Side-chain replacements in a minibinder against a TauD/TfdA-like protein

Target, a TauD/TfdA-like domain-containing protein from Emiliania huxleyi (possibly a single domain of it): MHTDHAFIEGVPGALQFMYQAQGSVRTKVCDGLAVANELRRTDPEAFDLLSTVHFTHALRTVHYDARGDYCHLGAQHDGVFEDCHTHPILELGADGEVAKVIHSETKRGVAAVPFDVYPQAMRAYTAWMRMVEDERFVRWVDWPEHTMLVTNNHRVLHGRATQPLNGTERCMVWGYAYQHISELRYRLLKQQALERSGVSDAWTTRLPNQLVADLCRLREM

Starting minibinder, 90 residues: SDDIDARVNEFGAVYLIKPPSPDVVPRFVLIRNGIAFVVLVDPDDRVFLYALKRDPDDDDGKLPSVLLVDVPEKEISPDDILLIILRYAS

Predicted complex (target, then binder):
């Protein structure tokens, strides 16, 4: 169970898109926010450590070919870290609630703690790992061919998909929507709409009066 | 545990989108009032707009998403898409 971009500062991929172009599979997901909140109730010491202790997450560098294409991890072994970010698994917001769940078991390195805290940090990590794999929190999702799975990558952990049941080859295409880019794009579209309504009566005749009022309220936010 | 499964669906943390045609790609995403709006385009330049929110007419076993637009791209402008998003998110 993991979130993507755990080794990248800020976890830029807020929404993850996974399109099943070929093959029907099943995958498992886990609501990491729900797990974190349950852990806060049942094991508050583990929750505190998971939200304060920094865990290193790294993607090991593999060689790029002459075209600049990324070589798969299993093909080379130079072992050079390409990207590394150290952060709590549970990132809290200013309100003290969990804002992001940031974890990848395969990319997790050492806990950045004093040696005498390390056993407690690893106990907390073990409790977290057990809960994100617990059948109470795991949901299996049927993921048919020609279906797009979209996840909140700051909240939902996803696991390995099954092999296609009919022996068909699997082809998946994936991408991300970055939260700050999505917000910036909205502001730009809103600004363009308002600038066209510098001839605003002409522009507003295309929109219901309520939506024009909503645009004005959004500008004041 | 039932509350946890309901929270995954209720907050729209996991979505399945089954477009009416194959080989769609995301064009762009807008997030308003906690709702993600996804614009998809297929190879025939059809535009699909999804709100990632529970469909009140949901069938058993479906994850929440609502199809708001399914038209040829030439029949809809970015302004029309923005209007539909703002109306739906209000």
């Amino acid at each position: 169970m993991h979130t993507d971009h755990a080794f990248i500062e800020g976890v830029p991929g807020a929404l993850q898109f996974m399109y099943q172009a070929q093959g029907s599979v099943r995958t498992k997901v886990c609501d990491g926010l729900a797990v974190a909140n349950e852990l806060r109730r049942t094991d508050p010491e583990a929750f505190d450590l998971l939200s304060t202790v920094h865990f290193t997450h790294a993607l090991r560098t593999v060689h790029y070919d002459a075209r600049g294409d990324y070589c798969h991890l299993g093909a080379q072994h130079d072992g050079v870290f390409e990207d590394c970010h150290t952060h709590p698994i549970l990132e809290l917001g200013a309100d003290g609630e969990v804002a992001k769940v940031i974890h990848s078991e395969t990319k997790r390195g050492v806990a950045a703690v004093p040696f005498d805290v390390y056993p407690q940090a690893m106990r907390a990590y073990t409790a977290w790992m057990r809960m994100v794999e617990d059948e109470r929190f795991v949901r299996w999702v049927d993921w048919p061919e020609h279906t797009m799975l979209v996840t909140n990558n700051h909240r939902v952990l996803h696991g390995r998909a099954t092999q296609p049941l009919n022996g068909t080859e699997r082809c998946m295409v994936w991408g991300y929507a970055y939260q700050h880019i999505s917000e910036l794009r909205y502001r730009l579209l809103k600004q363009q709409a308002l600038e066209r309504s510098g001839v605003s009566d002409a522009w507003t005749t295309r929109l219901p009066n309520q939506l024009v009022a909503d645009l004005c309220r959004l500008r004041e936010m | 545990s039932d509350d946890i499964d309901a929270r995954v669906n209720e907050f729209g943390a996991v979505y399945l989108i089954k477009p009416p045609s194959p080989d769609v790609v995301p064009r762009f995403v807008l997030i308003r009032n906690g709702i993600a709006f996804v614009v998809l385009v297929d190879p025939d330049d059809r535009v699909f707009l999804y709100a990632l929110k529970r469909d009140p007419d949901d069938d058993d076993g479906k994850l929440p998403s609502v199809l708001l637009v399914d038209v040829p791209e030439k029949e809809i402008s970015p302004d029309d898409i923005l209007l539909i998003i703002l109306r739906y998110a209000s």

The site combined target strands, bearing Phe17, Tyr19 and Thr147 to Asn152, with a helix bearing Glu183, Arg185, Tyr186 and Leu189. The binder's second strand paired through its backbone with target Met148 and Val150, its third strand lay across target Phe17, and its helix rested on target Tyr186. All structures and effects on binding described here were computed, and none was measured. Each step made replacements in the working design, the best found up to that point, and was compared with it.

1. The first step was V8Y/A13M. Binder Val8 grazed target Arg155, while loop residue Ala13 lay against that arginine and hydrogen-bonded to the backbone of target Asn152. The predicted effect was negative. Tyr8 reached target Ala14 and Gln179, and Met13 added target Asp31 and Val156, but the binder shifted and its Asp23 lost a hydrogen bond to target Tyr19. The added bulk may have disturbed the fit elsewhere.

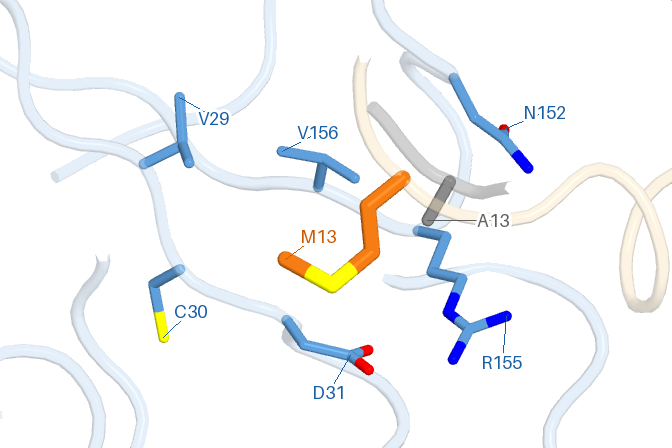
A13M near target Asp31, Asn152, Arg155 and Val156, with the old side chain gray, the new one orange and target residues blue. Each close-up shows one of several predicted models, with close polar atoms joined by dashes; the discussion ignores those that don't recur across predictions.

2. In R7K/Y15H/V29A, binder Arg7 had no stable contact, Tyr15 lay on target Val150, and Val29 touched target Phe17 and Ala177. Predicted affinity was lower. In a shifted pose, His15 kept the strand pairing but lost its packing on Val150, and Ala29 gave up Ala177 while gaining a backbone hydrogen bond to target Ser182. Reduced hydrophobic coverage was a plausible cause.

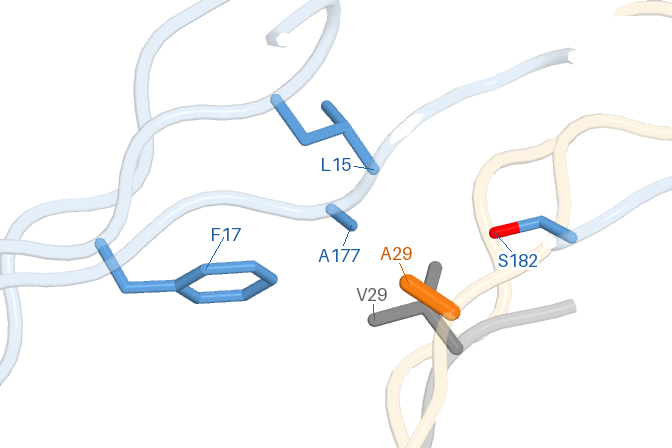
V29A with target Leu15, Phe17, Ala177 and Ser182.

3. L40S/L83F altered binder Leu40, which leaned on target Met148, and helix residue Leu83, which had no lasting contact. The calculation strongly disfavored the pair, and no reliable complex emerged. Serine may have removed nonpolar support for Met148, or phenylalanine may have crowded the helix.

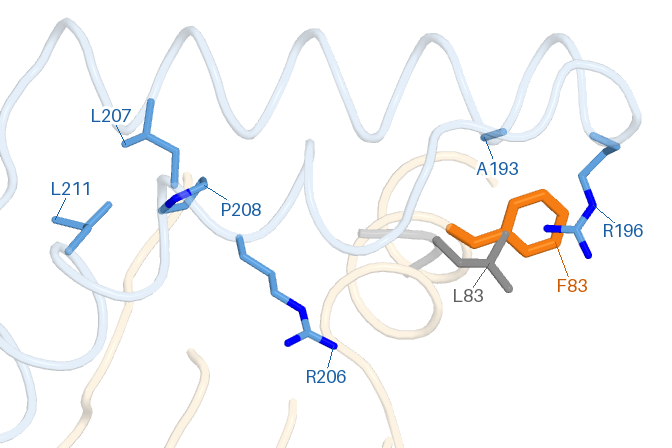
L83F with target Ala193, Arg196, Leu207 and Leu211.

4. Next came F11E/I17V. Binder Phe11 sat in a loop without a persistent partner, and Ile17 paired with the backbone of target Met148 while touching Val150. Predicted affinity increased, and this became the working design. Val17 kept the pairing and now packed on Met148, and the pose adjusted so that binder Pro19 and Pro26 met target Tyr19. Glu11 lay near the like charge of target Asp31, so the smaller, strand-friendly valine seemed the likelier contributor, although it was not tested alone.

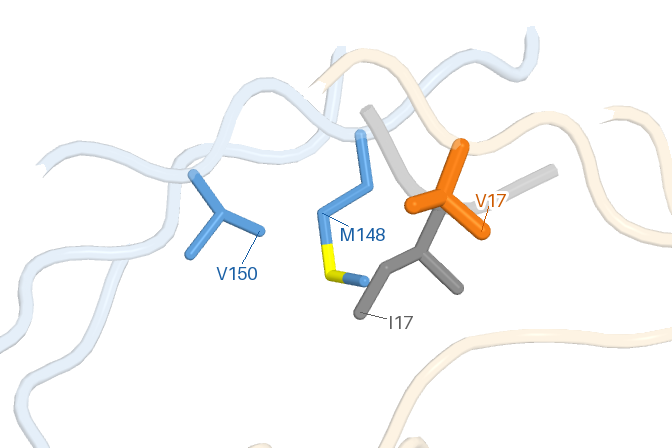
I17V with target Met148 and Val150.

5. V17F/R27A/F28W changed binder Val17, on target Met148, Arg27, along target Leu218 to Glu220, and Phe28, on Leu218. The combination was predicted to be severely deleterious, leaving no dependable binding mode. Larger rings might not have fitted, and alanine could not reproduce the arginine's hydrogen bond to the backbone of target Arg219.

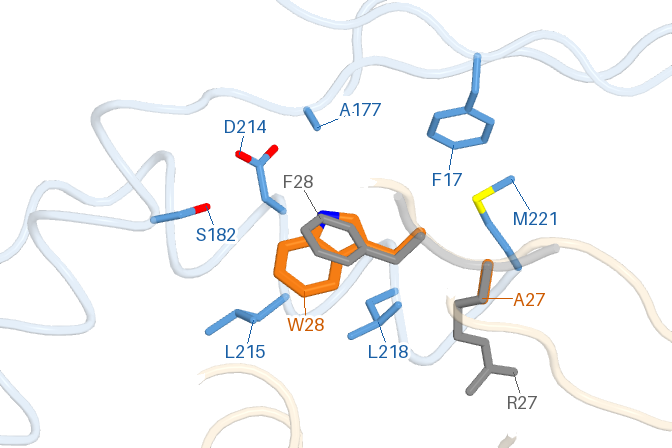
R27A/F28W, laid onto the earlier pose, with target Phe17, Leu215 and Leu218.

6. E11L/I31L involved binder Glu11, near target Asp31, and third-strand Ile31, which touched target Leu15 and made a backbone hydrogen bond to Gln179. Predicted affinity fell sharply, and the binder could not be placed with confidence. Removing the like charge was evidently not enough, and the different branching of leucine may have suited position 31 poorly.

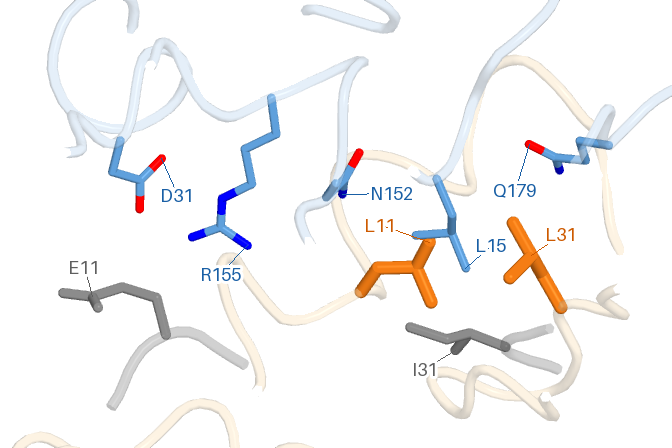
E11L/I31L with target Leu15, Asp31, Arg155 and Gln179.

7. Y15D/V39E replaced binder Tyr15, paired with and lying over target Val150, and Val39, which had no regular contact. The predicted effect was strongly negative, with no credible pose. Both charged residues are poorer strand formers than those they replaced, and aspartate would be ill matched to a nonpolar valine.

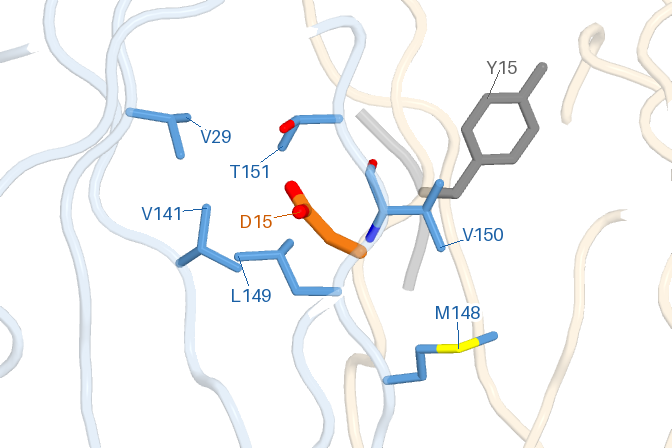
Y15D, laid onto the earlier pose, with target Met148, Val150 and Thr151.

8. In F28N/L86F, binder Phe28 had rested on target Leu218 and helix residue Leu86 on target Tyr186. The calculation favored the pair, and both were carried forward. After a shift in pose, Asn28 touched target Cys216, Phe86 spanned target Glu183 and Tyr186, and binder Leu82 also met Tyr186. Binder Glu11 was no longer pressed close to target Asp31. Fuller coverage of the tyrosine may have helped, though neither replacement was isolated.

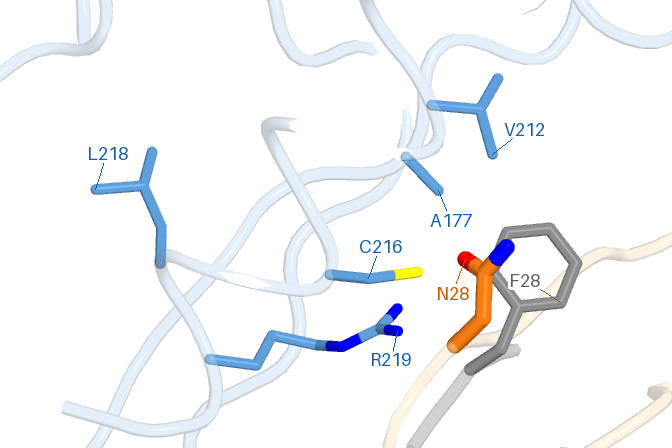
F28N with target Val212, Cys216, Leu218 and Arg219.

9. N28D/L30F changed binder Asn28, beside target Cys216, and Leu30, which only brushed target Leu15, Gln179 and Ser182. Predicted affinity was much lower. Neither new residue held a contact, and the displaced binder lost packing on target Arg155, Tyr19 and Val150. A charge or a bulky ring here may have unseated the third strand.

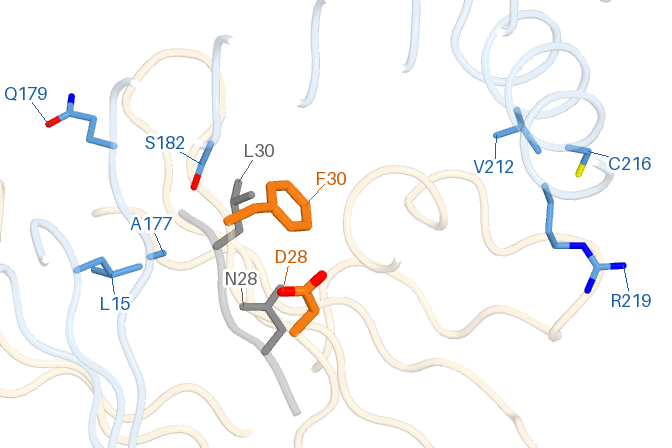
N28D/L30F with target Leu15, Gln179, Ser182 and Cys216.

10. E11K/D79N altered binder Glu11, at the fringe of target Asp31 and Arg155, and Asp79, which formed a salt bridge with target Arg185 and touched Leu189. This step was strongly disfavored by the calculation. The binder adopted a different pose in which neither new residue engaged the target. Loss of the salt bridge was a reasonable explanation, though the lysine could also have contributed.

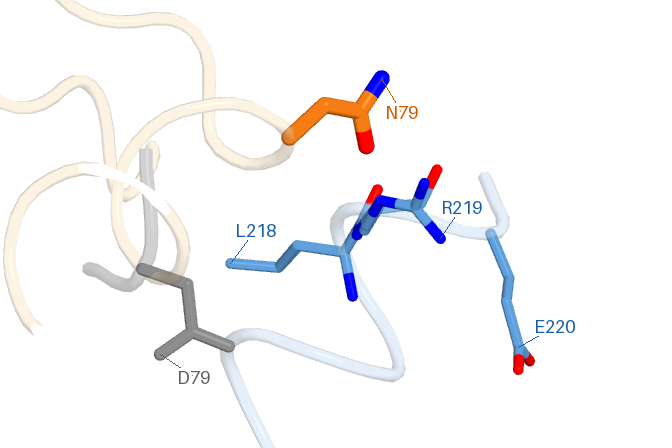
D79N, with the old binder laid onto the new pose, and target Leu218, Arg219 and Glu220.

11. P26T/I31N replaced binder Pro26, set against target Tyr19 and Met148, and Ile31, against target Leu15. Predicted affinity decreased greatly, and no trustworthy complex was obtained. Both replacements put polar groups on nonpolar surfaces, which probably worked against burial.

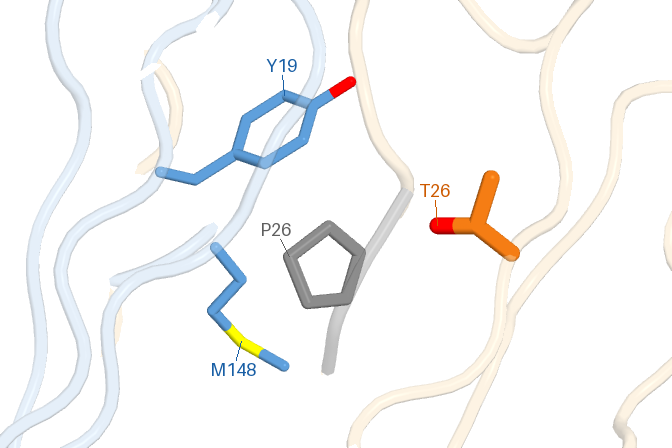
P26T, laid onto the earlier pose, with target Tyr19 and Met148.

12. Y15L/I31A concerned binder Tyr15, paired with the backbone of target Val150, and Ile31, on target Leu15. The predicted effect was very negative, and the binder's position was left uncertain. Alanine was probably too short to cover Leu15, while leucine may not have supported the pairing strand as tyrosine did.

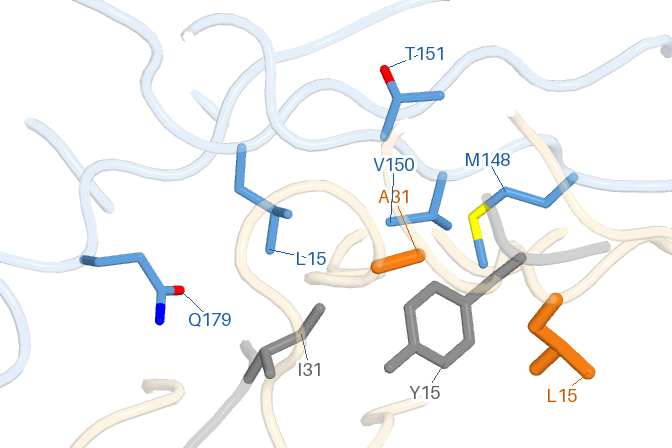
Y15L/I31A, laid onto the earlier pose, with target Leu15, Val150 and Gln179.

13. V17Y/K18R changed binder Val17, on target Met148, and Lys18, which skimmed target Glu145 to Thr147. The pair was predicted to be highly deleterious and gave no convincing pose. Together with step 5, this suggested too little room for an aromatic ring at position 17.

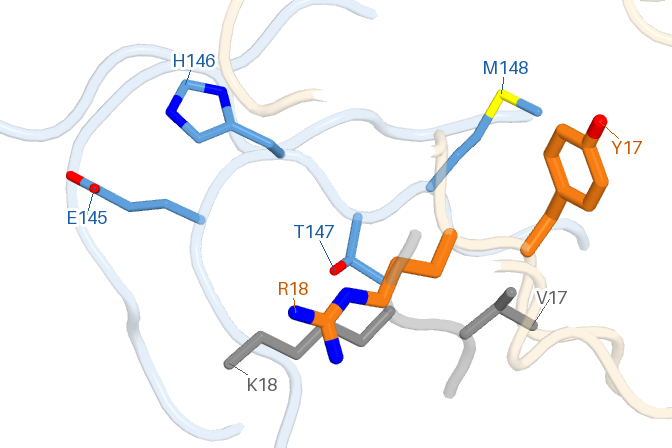
V17Y/K18R with target Glu145, His146, Thr147 and Met148.

14. I31P/F86W replaced binder Ile31, with its backbone hydrogen bond to target Gln179, and Phe86, on target Glu183 and Tyr186. Predicted affinity dropped steeply, with no well-defined complex. Proline lacks an amide hydrogen and tends to break strands, and tryptophan may have outgrown the space at Tyr186.

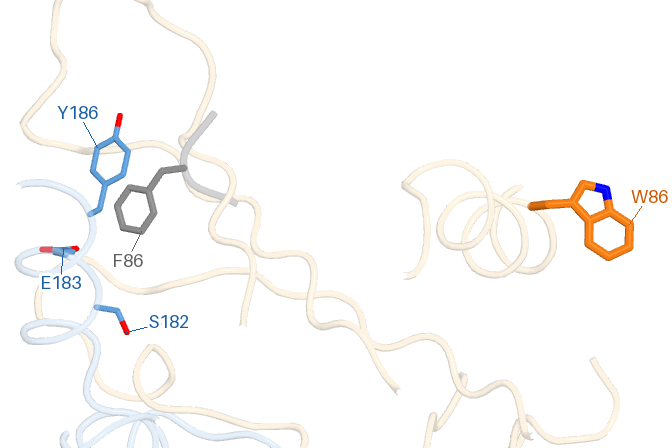
F86W, laid onto the earlier pose, with target Ser182, Glu183 and Tyr186.

15. In L30N/I31M/A36L, binder Leu30 had been loosely near target Leu15, Gln179 and Ser182, Ile31 on Leu15, and fourth-strand Ala36 without a steady partner. Predicted affinity was higher, and all three entered the working design. Asn30 hydrogen-bonded to Ser182, Met31 preserved the Leu15 and Gln179 contacts, and Leu36 reached target Val150, which binder Val29 left as the pose shifted. Each side chain appeared chemically matched to its partner, but their contributions could not be separated.

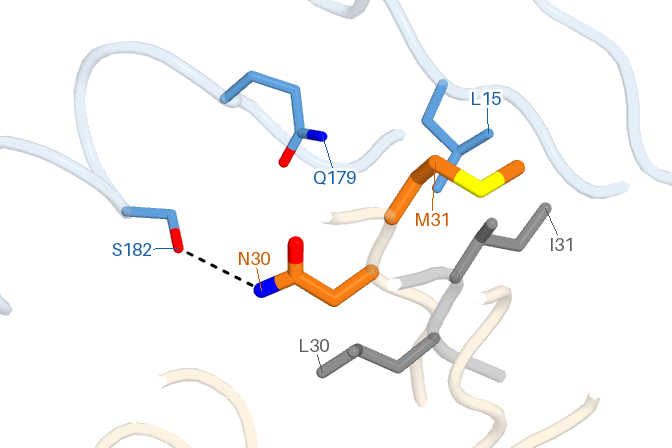
L30N/I31M with target Leu15, Gln179 and Ser182.

16. P64K/D70S altered a binder loop residue and a sixth-strand residue, neither in regular contact with the target. The pair was predicted to be neutral and was not retained. The new residues also stayed clear of the interface, which probably explained the lack of effect.

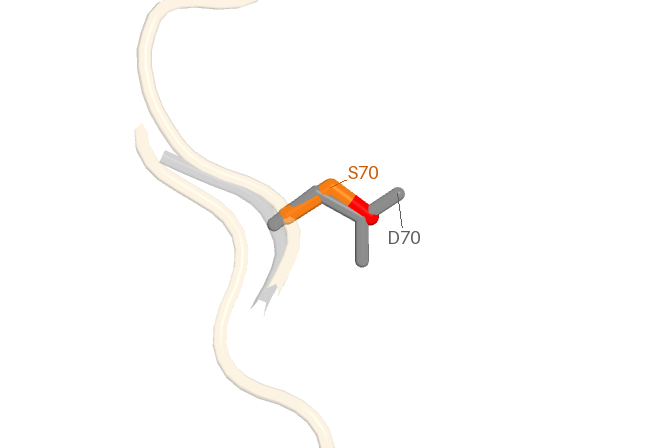
D70S, with no target residue close enough to be drawn.

17. L36M/E75P/D80M changed binder Leu36, on target Val150, along with loop residue Glu75 and helix residue Asp80, which lacked stable contacts. The calculation heavily disfavored the combination and gave no reliable placement. The contacts alone did not explain so large a loss; disruption of the binder's own fold was one possibility.

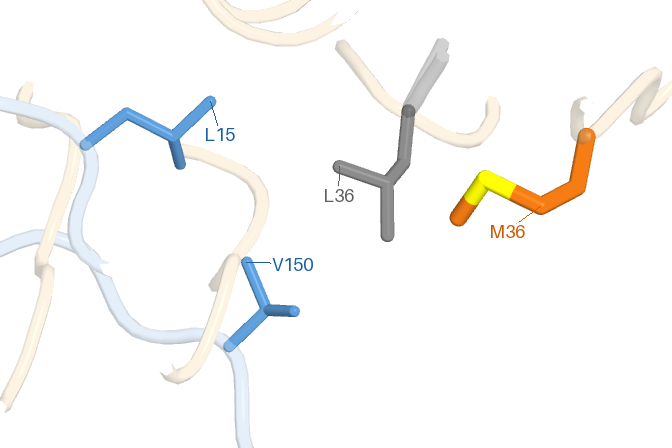
L36M, laid onto the earlier pose, with target Leu15 and Val150.

The best design came from step 15 and carried F11E/I17V/F28N/L30N/I31M/A36L/L86F. Its predicted affinity was far higher than that of the start, and its interface was modelled with confidence.

Final sequence: SDDIDARVNEEGAVYLVKPPSPDVVPRNVNMRNGILFVVLVDPDDRVFLYALKRDPDDDDGKLPSVLLVDVPEKEISPDDILLIIFRYAS

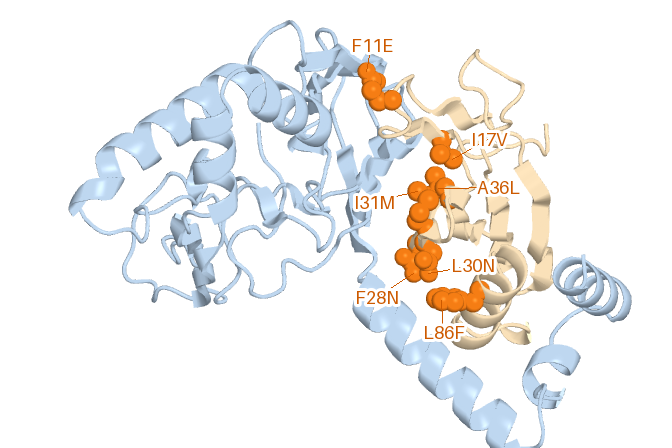
The final complex, with the target pale blue, the binder pale orange and side chains that differ from the start as orange spheres.

The predictions favored a binder strand paired with target Met148 and Val150, with tyrosine at binder position 15 and a compact valine at 17. Around it they favored nonpolar coverage: binder Pro26 on target Phe17, Tyr19 and Met148, Val29 and Met31 on target Leu15, and Leu36 on target Val150. On the target helix, they favored binder Leu82, Leu83 and Phe86 around Tyr186, flanked by polar pairs joining binder Asn30 to target Ser182, binder Arg32 to target Glu183, and binder Asp79 to target Arg185. Disfavored designs carried aromatic rings at binder positions 17 or 30, histidine, aspartate or leucine at 15, leucine or a small, polar or proline residue at 31, tryptophan at 86, or no acid at 79. Because every step combined replacements, these preferences remained inferences about individual positions.